Student: A tryptophan sits among the helices and loops of the site on our target, a bacterial PIN domain-containing protein.

The target sequence is: MKLLLDTHTFLWWTGASERLSERVDSLLADPSNELILSVARVWEMQIKLQLGKLNLELPLRELIETQQQTNNMQLLPIQVTHVWALENLPIAHKDPFDRILIAQATVEQHPLLSIDAIFDAYPVNRVW

The starting minibinder is: MSPDARALLRFLREDGPGIMEYFQQIDDPRIHAALVRQVRHRGARRGIDVDDDTIRAVLREPVQ

How does the binder meet that tryptophan?

Tutor: Binder Arg42, on helix 3, lies against it, at target Trp13. From the same helix, Arg30, Arg37 and Arg45 form salt bridges with target Glu62, Glu57 and Asp25, respectively. On binder helix 2, Tyr22 rests on target Thr66, Gln69 and Thr70. All these structures, and the outcomes that follow, are computed predictions with no experimental test behind them.

Student: What does Ala44→Arg do in the binder?

Tutor: Predicted binding is essentially unchanged, so alanine stays. Neither side chain makes a lasting target contact from this helix 3 position, although binder Arg45 loses its hydrogen bond to the backbone of target Leu20.

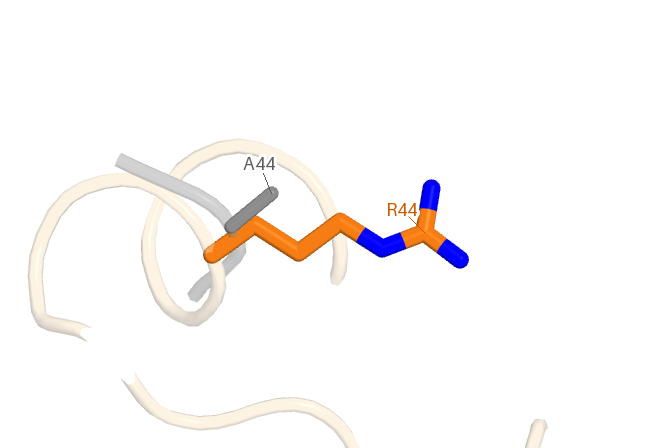
Ala44→Arg is shown with the old side chain gray and the new one orange; target residues, blue in other close-ups, are too distant to appear. These views use one predicted model apiece and draw its polar contacts as dashes; only those that persist from model to model count as bonds in the text.

Student: And His41→Thr?

Tutor: It is predicted to strengthen binding and gives the best design so far. On helix 3, histidine simply leans on target Ser17. Threonine hydrogen-bonds to that serine through both side chain and backbone, and touches target Gly15. Binder Gln38 also gains contact with target Thr14, and binder Arg42 bonds to the Trp13 backbone. The smaller residue may let the helix settle closer.

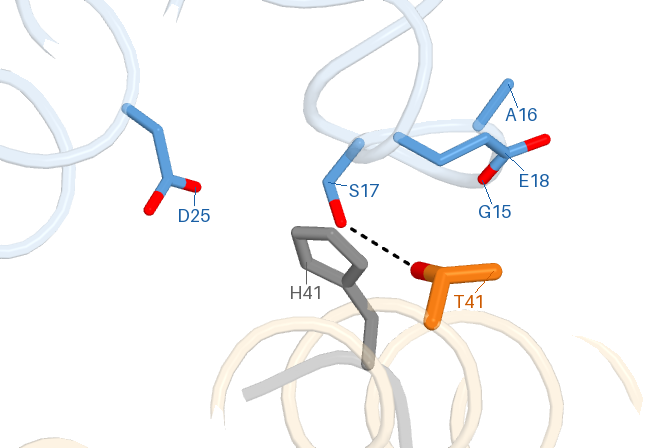
His41→Thr is shown with target Gly15, Ala16 and Ser17.

Student: What about Ile31→Val + Arg42→Tyr + Arg45→His?

Tutor: This step is expected to hurt badly. Binder Ile31 only grazes the target, but Arg42 holds target Trp13, and Arg45 pairs with target Asp25. The variant has no reliable placement, so blaming the lost arginines is an inference.

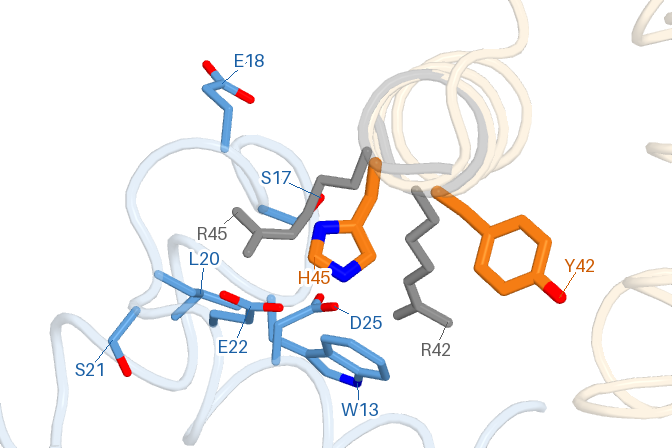
Arg45→His + Arg42→Tyr is overlaid on the earlier pose near target Trp13 and Asp25.

Student: Leu35→Glu + Arg45→Ala?

Tutor: Predicted binding weakens sharply, with no dependable bound arrangement. Binder Leu35, on helix 3, normally sits against target Thr66, where a charge may fit poorly. Alanine cannot reproduce Arg45's salt bridge or its hydrogen bonds to the backbones of target Ser17 and Leu20. Either replacement could be responsible.

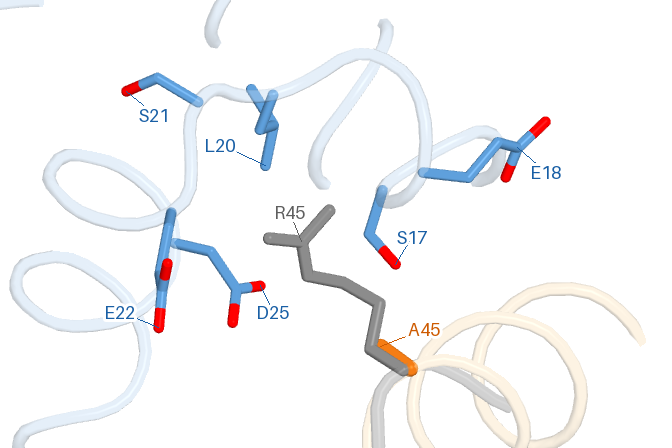
Arg45→Ala is overlaid on the earlier pose near target Ser17, Leu20 and Asp25.

Student: How does Leu35→Pro + Gln38→Asp fare?

Tutor: The pair is predicted to weaken binding greatly, and its docking is uncertain. Proline may distort helix 3 where leucine meets target Thr66. Binder Gln38 touches target Thr14 and hydrogen-bonds to target Gln67, a distance the shorter aspartate may not span.

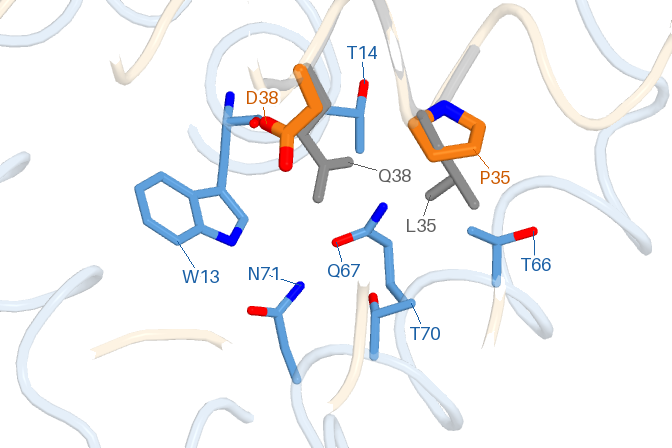
Gln38→Asp + Leu35→Pro is overlaid on the earlier pose near target Thr14, Thr66 and Gln67.

Student: Tyr22→Phe + Thr41→Ile?

Tutor: Expect it to hurt severely; no convincing complex emerges. Phenylalanine keeps the ring that covers target Thr66, Gln69 and Thr70, but lacks the hydroxyl. Isoleucine removes the hydroxyl that bonds to target Ser17. The two losses cannot be separated here.

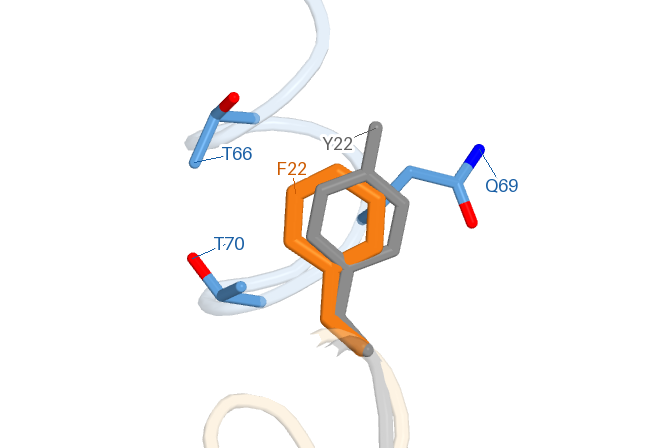
Tyr22→Phe is overlaid on the earlier pose near target Thr66, Gln69 and Thr70.

Student: What happens with Ile19→Met + Leu35→Asn?

Tutor: Binding is predicted to be much weaker. Binder Ile19, on helix 2, and Leu35 provide nonpolar contact with target Thr70 and Thr66. Flexible methionine and polar asparagine may loosen that fit, though the new contacts cannot be trusted.

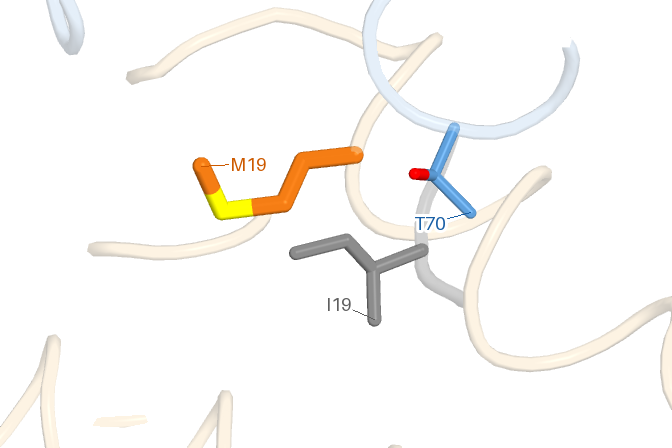
Ile19→Met is overlaid on the earlier pose near target Thr70.

Student: Thr41→Ala + Arg42→Phe?

Tutor: This is also expected to hurt greatly, leaving the binder's position unresolved. Alanine has no hydroxyl for target Ser17. Phenylalanine might lie against target Trp13, but its ring cannot replace arginine's hydrogen bond to that backbone.

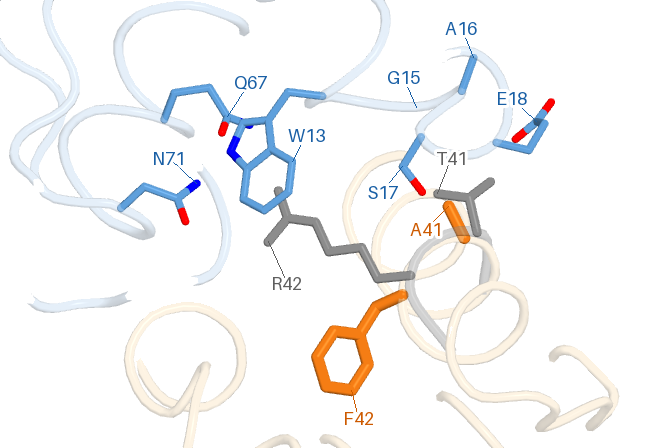
Arg42→Phe + Thr41→Ala is overlaid on the earlier pose near target Trp13 and Ser17.

Student: And Arg42→His alone?

Tutor: That is enough to weaken predicted binding drastically, which isolates position 42 as important. There is no trustworthy structure, but histidine is probably too short both to cover target Trp13 and to reach its backbone.

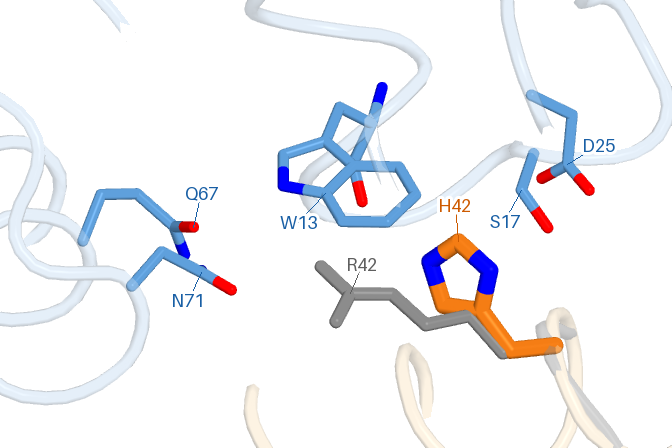
Arg42→His is overlaid on the earlier pose near target Trp13 and Asn71.

Student: Ala34→Leu + Arg42→Val + Arg45→Gln?

Tutor: Together they are expected to hurt heavily, again without a clear binding mode. The arginines facing target Trp13 and Asp25 both disappear. That could explain the loss, so we learn little about leucine at binder position 34, where alanine touches target Leu58.

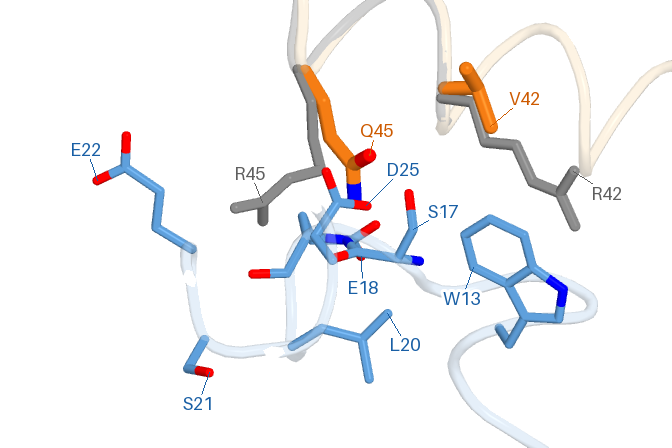
Arg45→Gln + Arg42→Val is overlaid on the earlier pose near target Trp13 and Asp25.

Student: What does Asp15→His do?

Tutor: It is expected to help, and joins Thr41 in the best design so far. On helix 1, aspartate has no stable partner, whereas histidine hydrogen-bonds to the backbone of target Ala29. Histidine can donate a hydrogen bond, unlike charged aspartate, and this apparently outweighs losing binder Thr41's backbone bond to target Ser17.

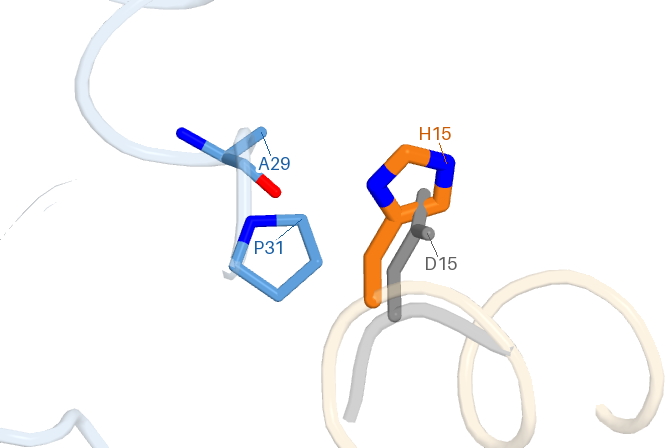
Asp15→His is shown with target Ala29 and Pro31.

Student: Gly18→Leu + Ala34→Asn + Gln38→Asp?

Tutor: This step is predicted to weaken binding substantially. Leucine on helix 2 meets target Thr70 more fully than glycine, and asparagine keeps the contact with target Leu58. But aspartate gives up target Thr14 and Gln67, merely brushing Trp13. Binder Arg42 also loses its Trp13 backbone bond, and Arg37 its packing against target Glu57. Shortening residue 38 is a plausible but unproven cause.

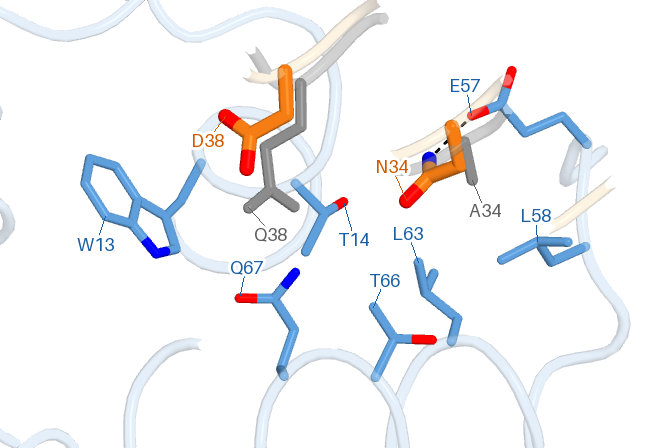
Gln38→Asp + Ala34→Asn is shown with target Trp13, Thr14, Leu58 and Gln67.

Student: How about Arg37→Tyr?

Tutor: It is expected to hurt. Tyrosine contacts target Gly15 and bonds to its backbone, while binder Arg45 gains a bond to the backbone of target Ser21. These apparently do not repay the lost salt bridge with target Glu57.

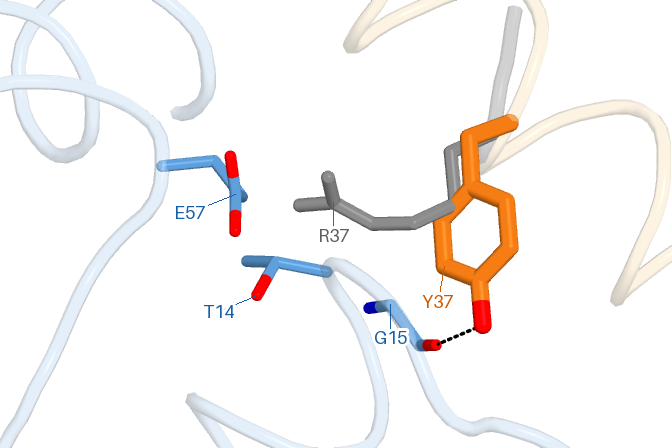
Arg37→Tyr is shown with target Thr14, Gly15 and Glu57.

Student: Gln38→His?

Tutor: Predicted binding becomes far weaker, and the binder cannot be placed with confidence. Glutamine's flexible amide reaches target Gln67 while its chain rests on target Thr14. A rigid ring probably cannot match that geometry.

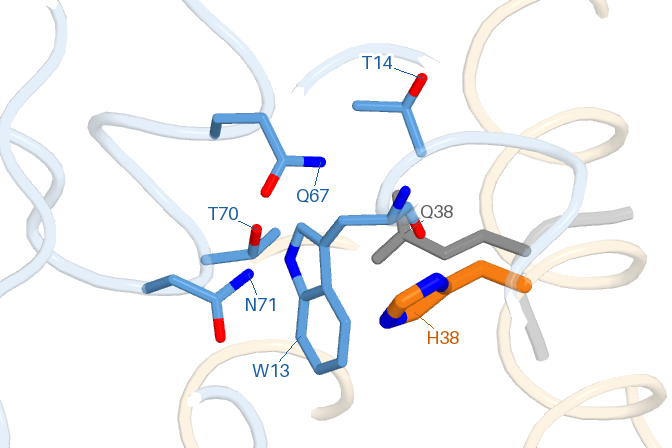
Gln38→His is shown with target Trp13, Thr14 and Gln67.

Student: His15→Val + Tyr22→Thr + Gln38→Asn?

Tutor: The combination is expected to hurt a great deal. It removes the side chain bonded to target Ala29, takes away the ring over target Thr66, Gln69 and Thr70, and shortens the amide facing target Gln67. No credible complex results, and the blame cannot be divided.

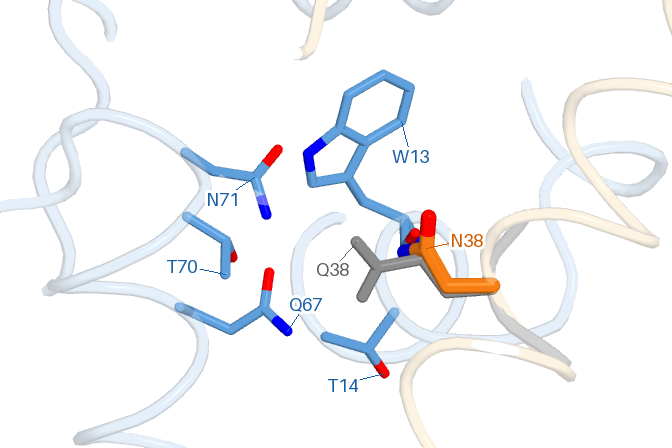
Gln38→Asn is overlaid on the earlier pose near target Thr14 and Gln67.

Student: What about Arg45→Tyr?

Tutor: It is predicted to weaken binding sharply. Tyrosine lies against target Glu18 and Asp25 and bonds to the Glu22 backbone. Gone are the Asp25 salt bridge and the bonds to the target backbone at Ser17 and Leu20. This acidic patch seems to want arginine's charge and multiple hydrogen-bond donors.

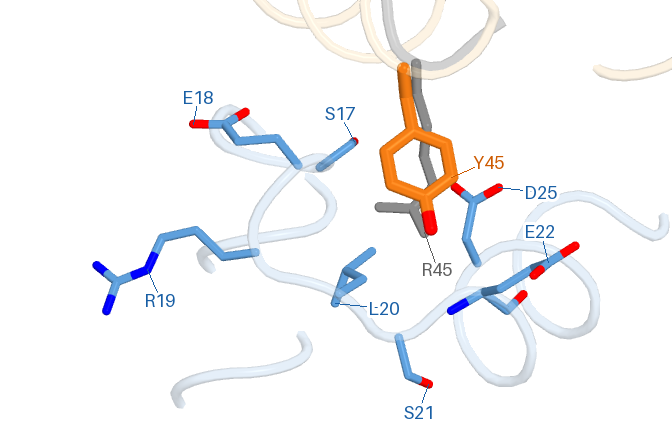
Arg45→Tyr is shown with target Glu18, Glu22 and Asp25.

Student: Phe11→Trp + Ala34→His?

Tutor: The pair is predicted to strengthen binding, and both replacements carry forward. On helix 3, histidine keeps alanine's contact with target Leu58, adds contact with Thr14 and Glu57, and hydrogen-bonds to Glu57 and Gln67. Binder Arg37 trades packing against Glu57 for a bond to the backbone of target Gly15. On helix 1, tryptophan just skims target Ala29, whereas phenylalanine has no consistent contact. Histidine looks the likelier contributor, but neither is tried alone.

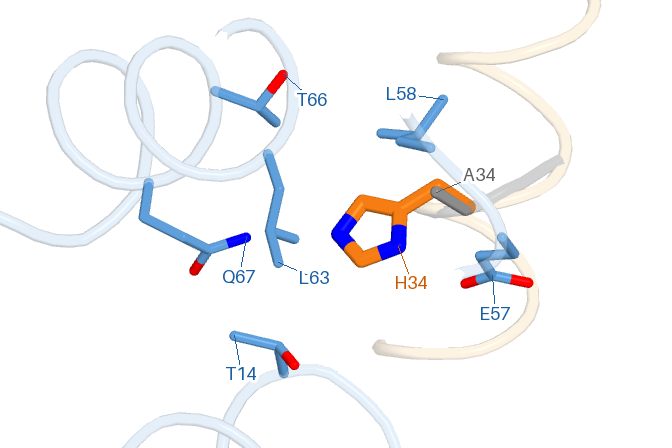
Ala34→His is shown with target Thr14, Glu57, Leu58 and Gln67.

Student: Gly16→Met + Pro17→Arg + Thr41→Arg?

Tutor: These are expected to help, giving a new best design so far. In a binder loop, methionine reaches target Trp13 and Ala29, where glycine offers no steady contact. Position 17, on helix 2, stays unengaged either way. Binder Arg41 keeps threonine's contact with target Gly15, bonds to its backbone, touches target Ala16 and forms a salt bridge with target Glu18.

Binder Gln38 and Arg45 gain bonds to the target backbone, while His34 loses its Gln67 bond and Glu57 packing, and Arg37 its Gly15 bond. Added nonpolar contact and charge pairing may both contribute.

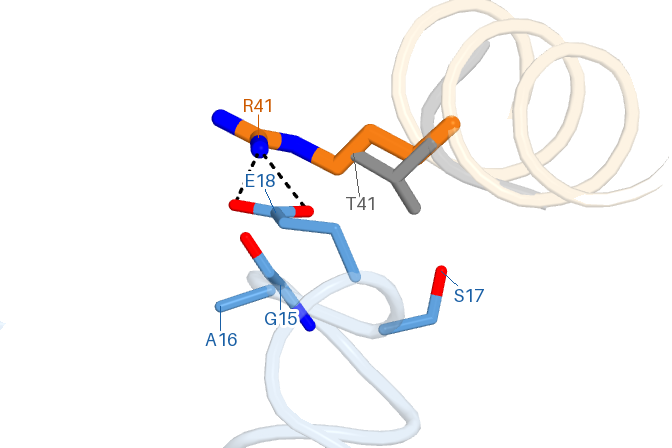
Thr41→Arg is shown with target Gly15, Ala16 and Glu18.

Student: And Glu14→Asp?

Tutor: It is expected to make no appreciable difference, so glutamate stays. Either acid on helix 1 only brushes target Pro31.

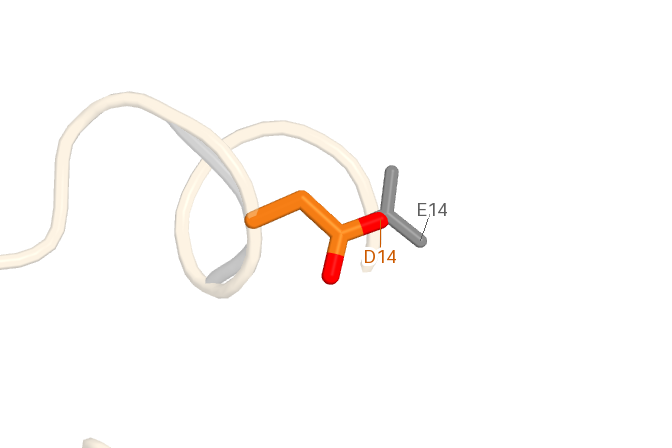
Glu14→Asp is shown with no target residue near enough to draw.

Student: Which design is best overall?

Tutor: The one carrying Phe11→Trp + Asp15→His + Gly16→Met + Pro17→Arg + Ala34→His + His41→Arg. It has a confidently modelled interface and is predicted to bind far more strongly than the start.

Its sequence is: MSPDARALLRWLREHMRGIMEYFQQIDDPRIHAHLVRQVRRRGARRGIDVDDDTIRAVLREPVQ

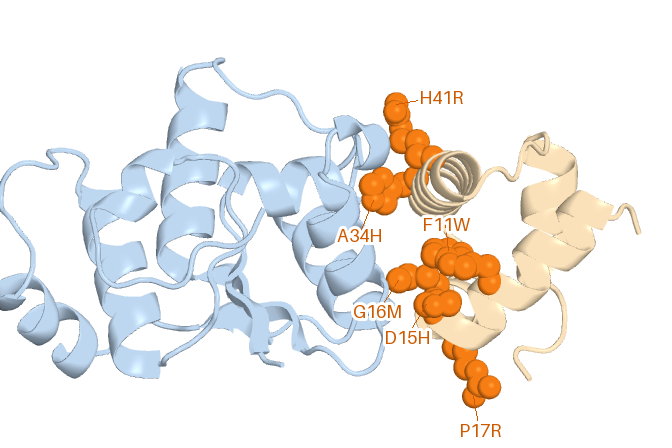
The whole final complex shows the target in pale blue, the binder in pale orange and the side chains that differ from the start as orange spheres.

Student: What does this target want from a binder?

Tutor: The predictions favor an arginine-rich helix 3 that pairs with the target's acids and hydrogen-bonds to its backbone. Single replacements make the clearest case for binder Arg42 at target Trp13, Arg45 at Asp25 and Gln38 at Thr14, followed by Arg37 at Glu57. At binder position 41, threonine improves on histidine, and arginine belongs to a further favorable combination.

Binder His15 is favored too, although its bond is not evident in the final complex, while His34 and Met16 have support only in combinations. Keeping binder Ile19, Tyr22 and Leu35 to supply nonpolar surface near target Thr66 and Thr70 looks prudent, again on combined evidence. The predictions argue against swapping arginine 37, 42 or 45 for a ring, or Gln38 for histidine. Less directly, they argue against shortening Gln38 or putting a polar residue or proline at binder position 35.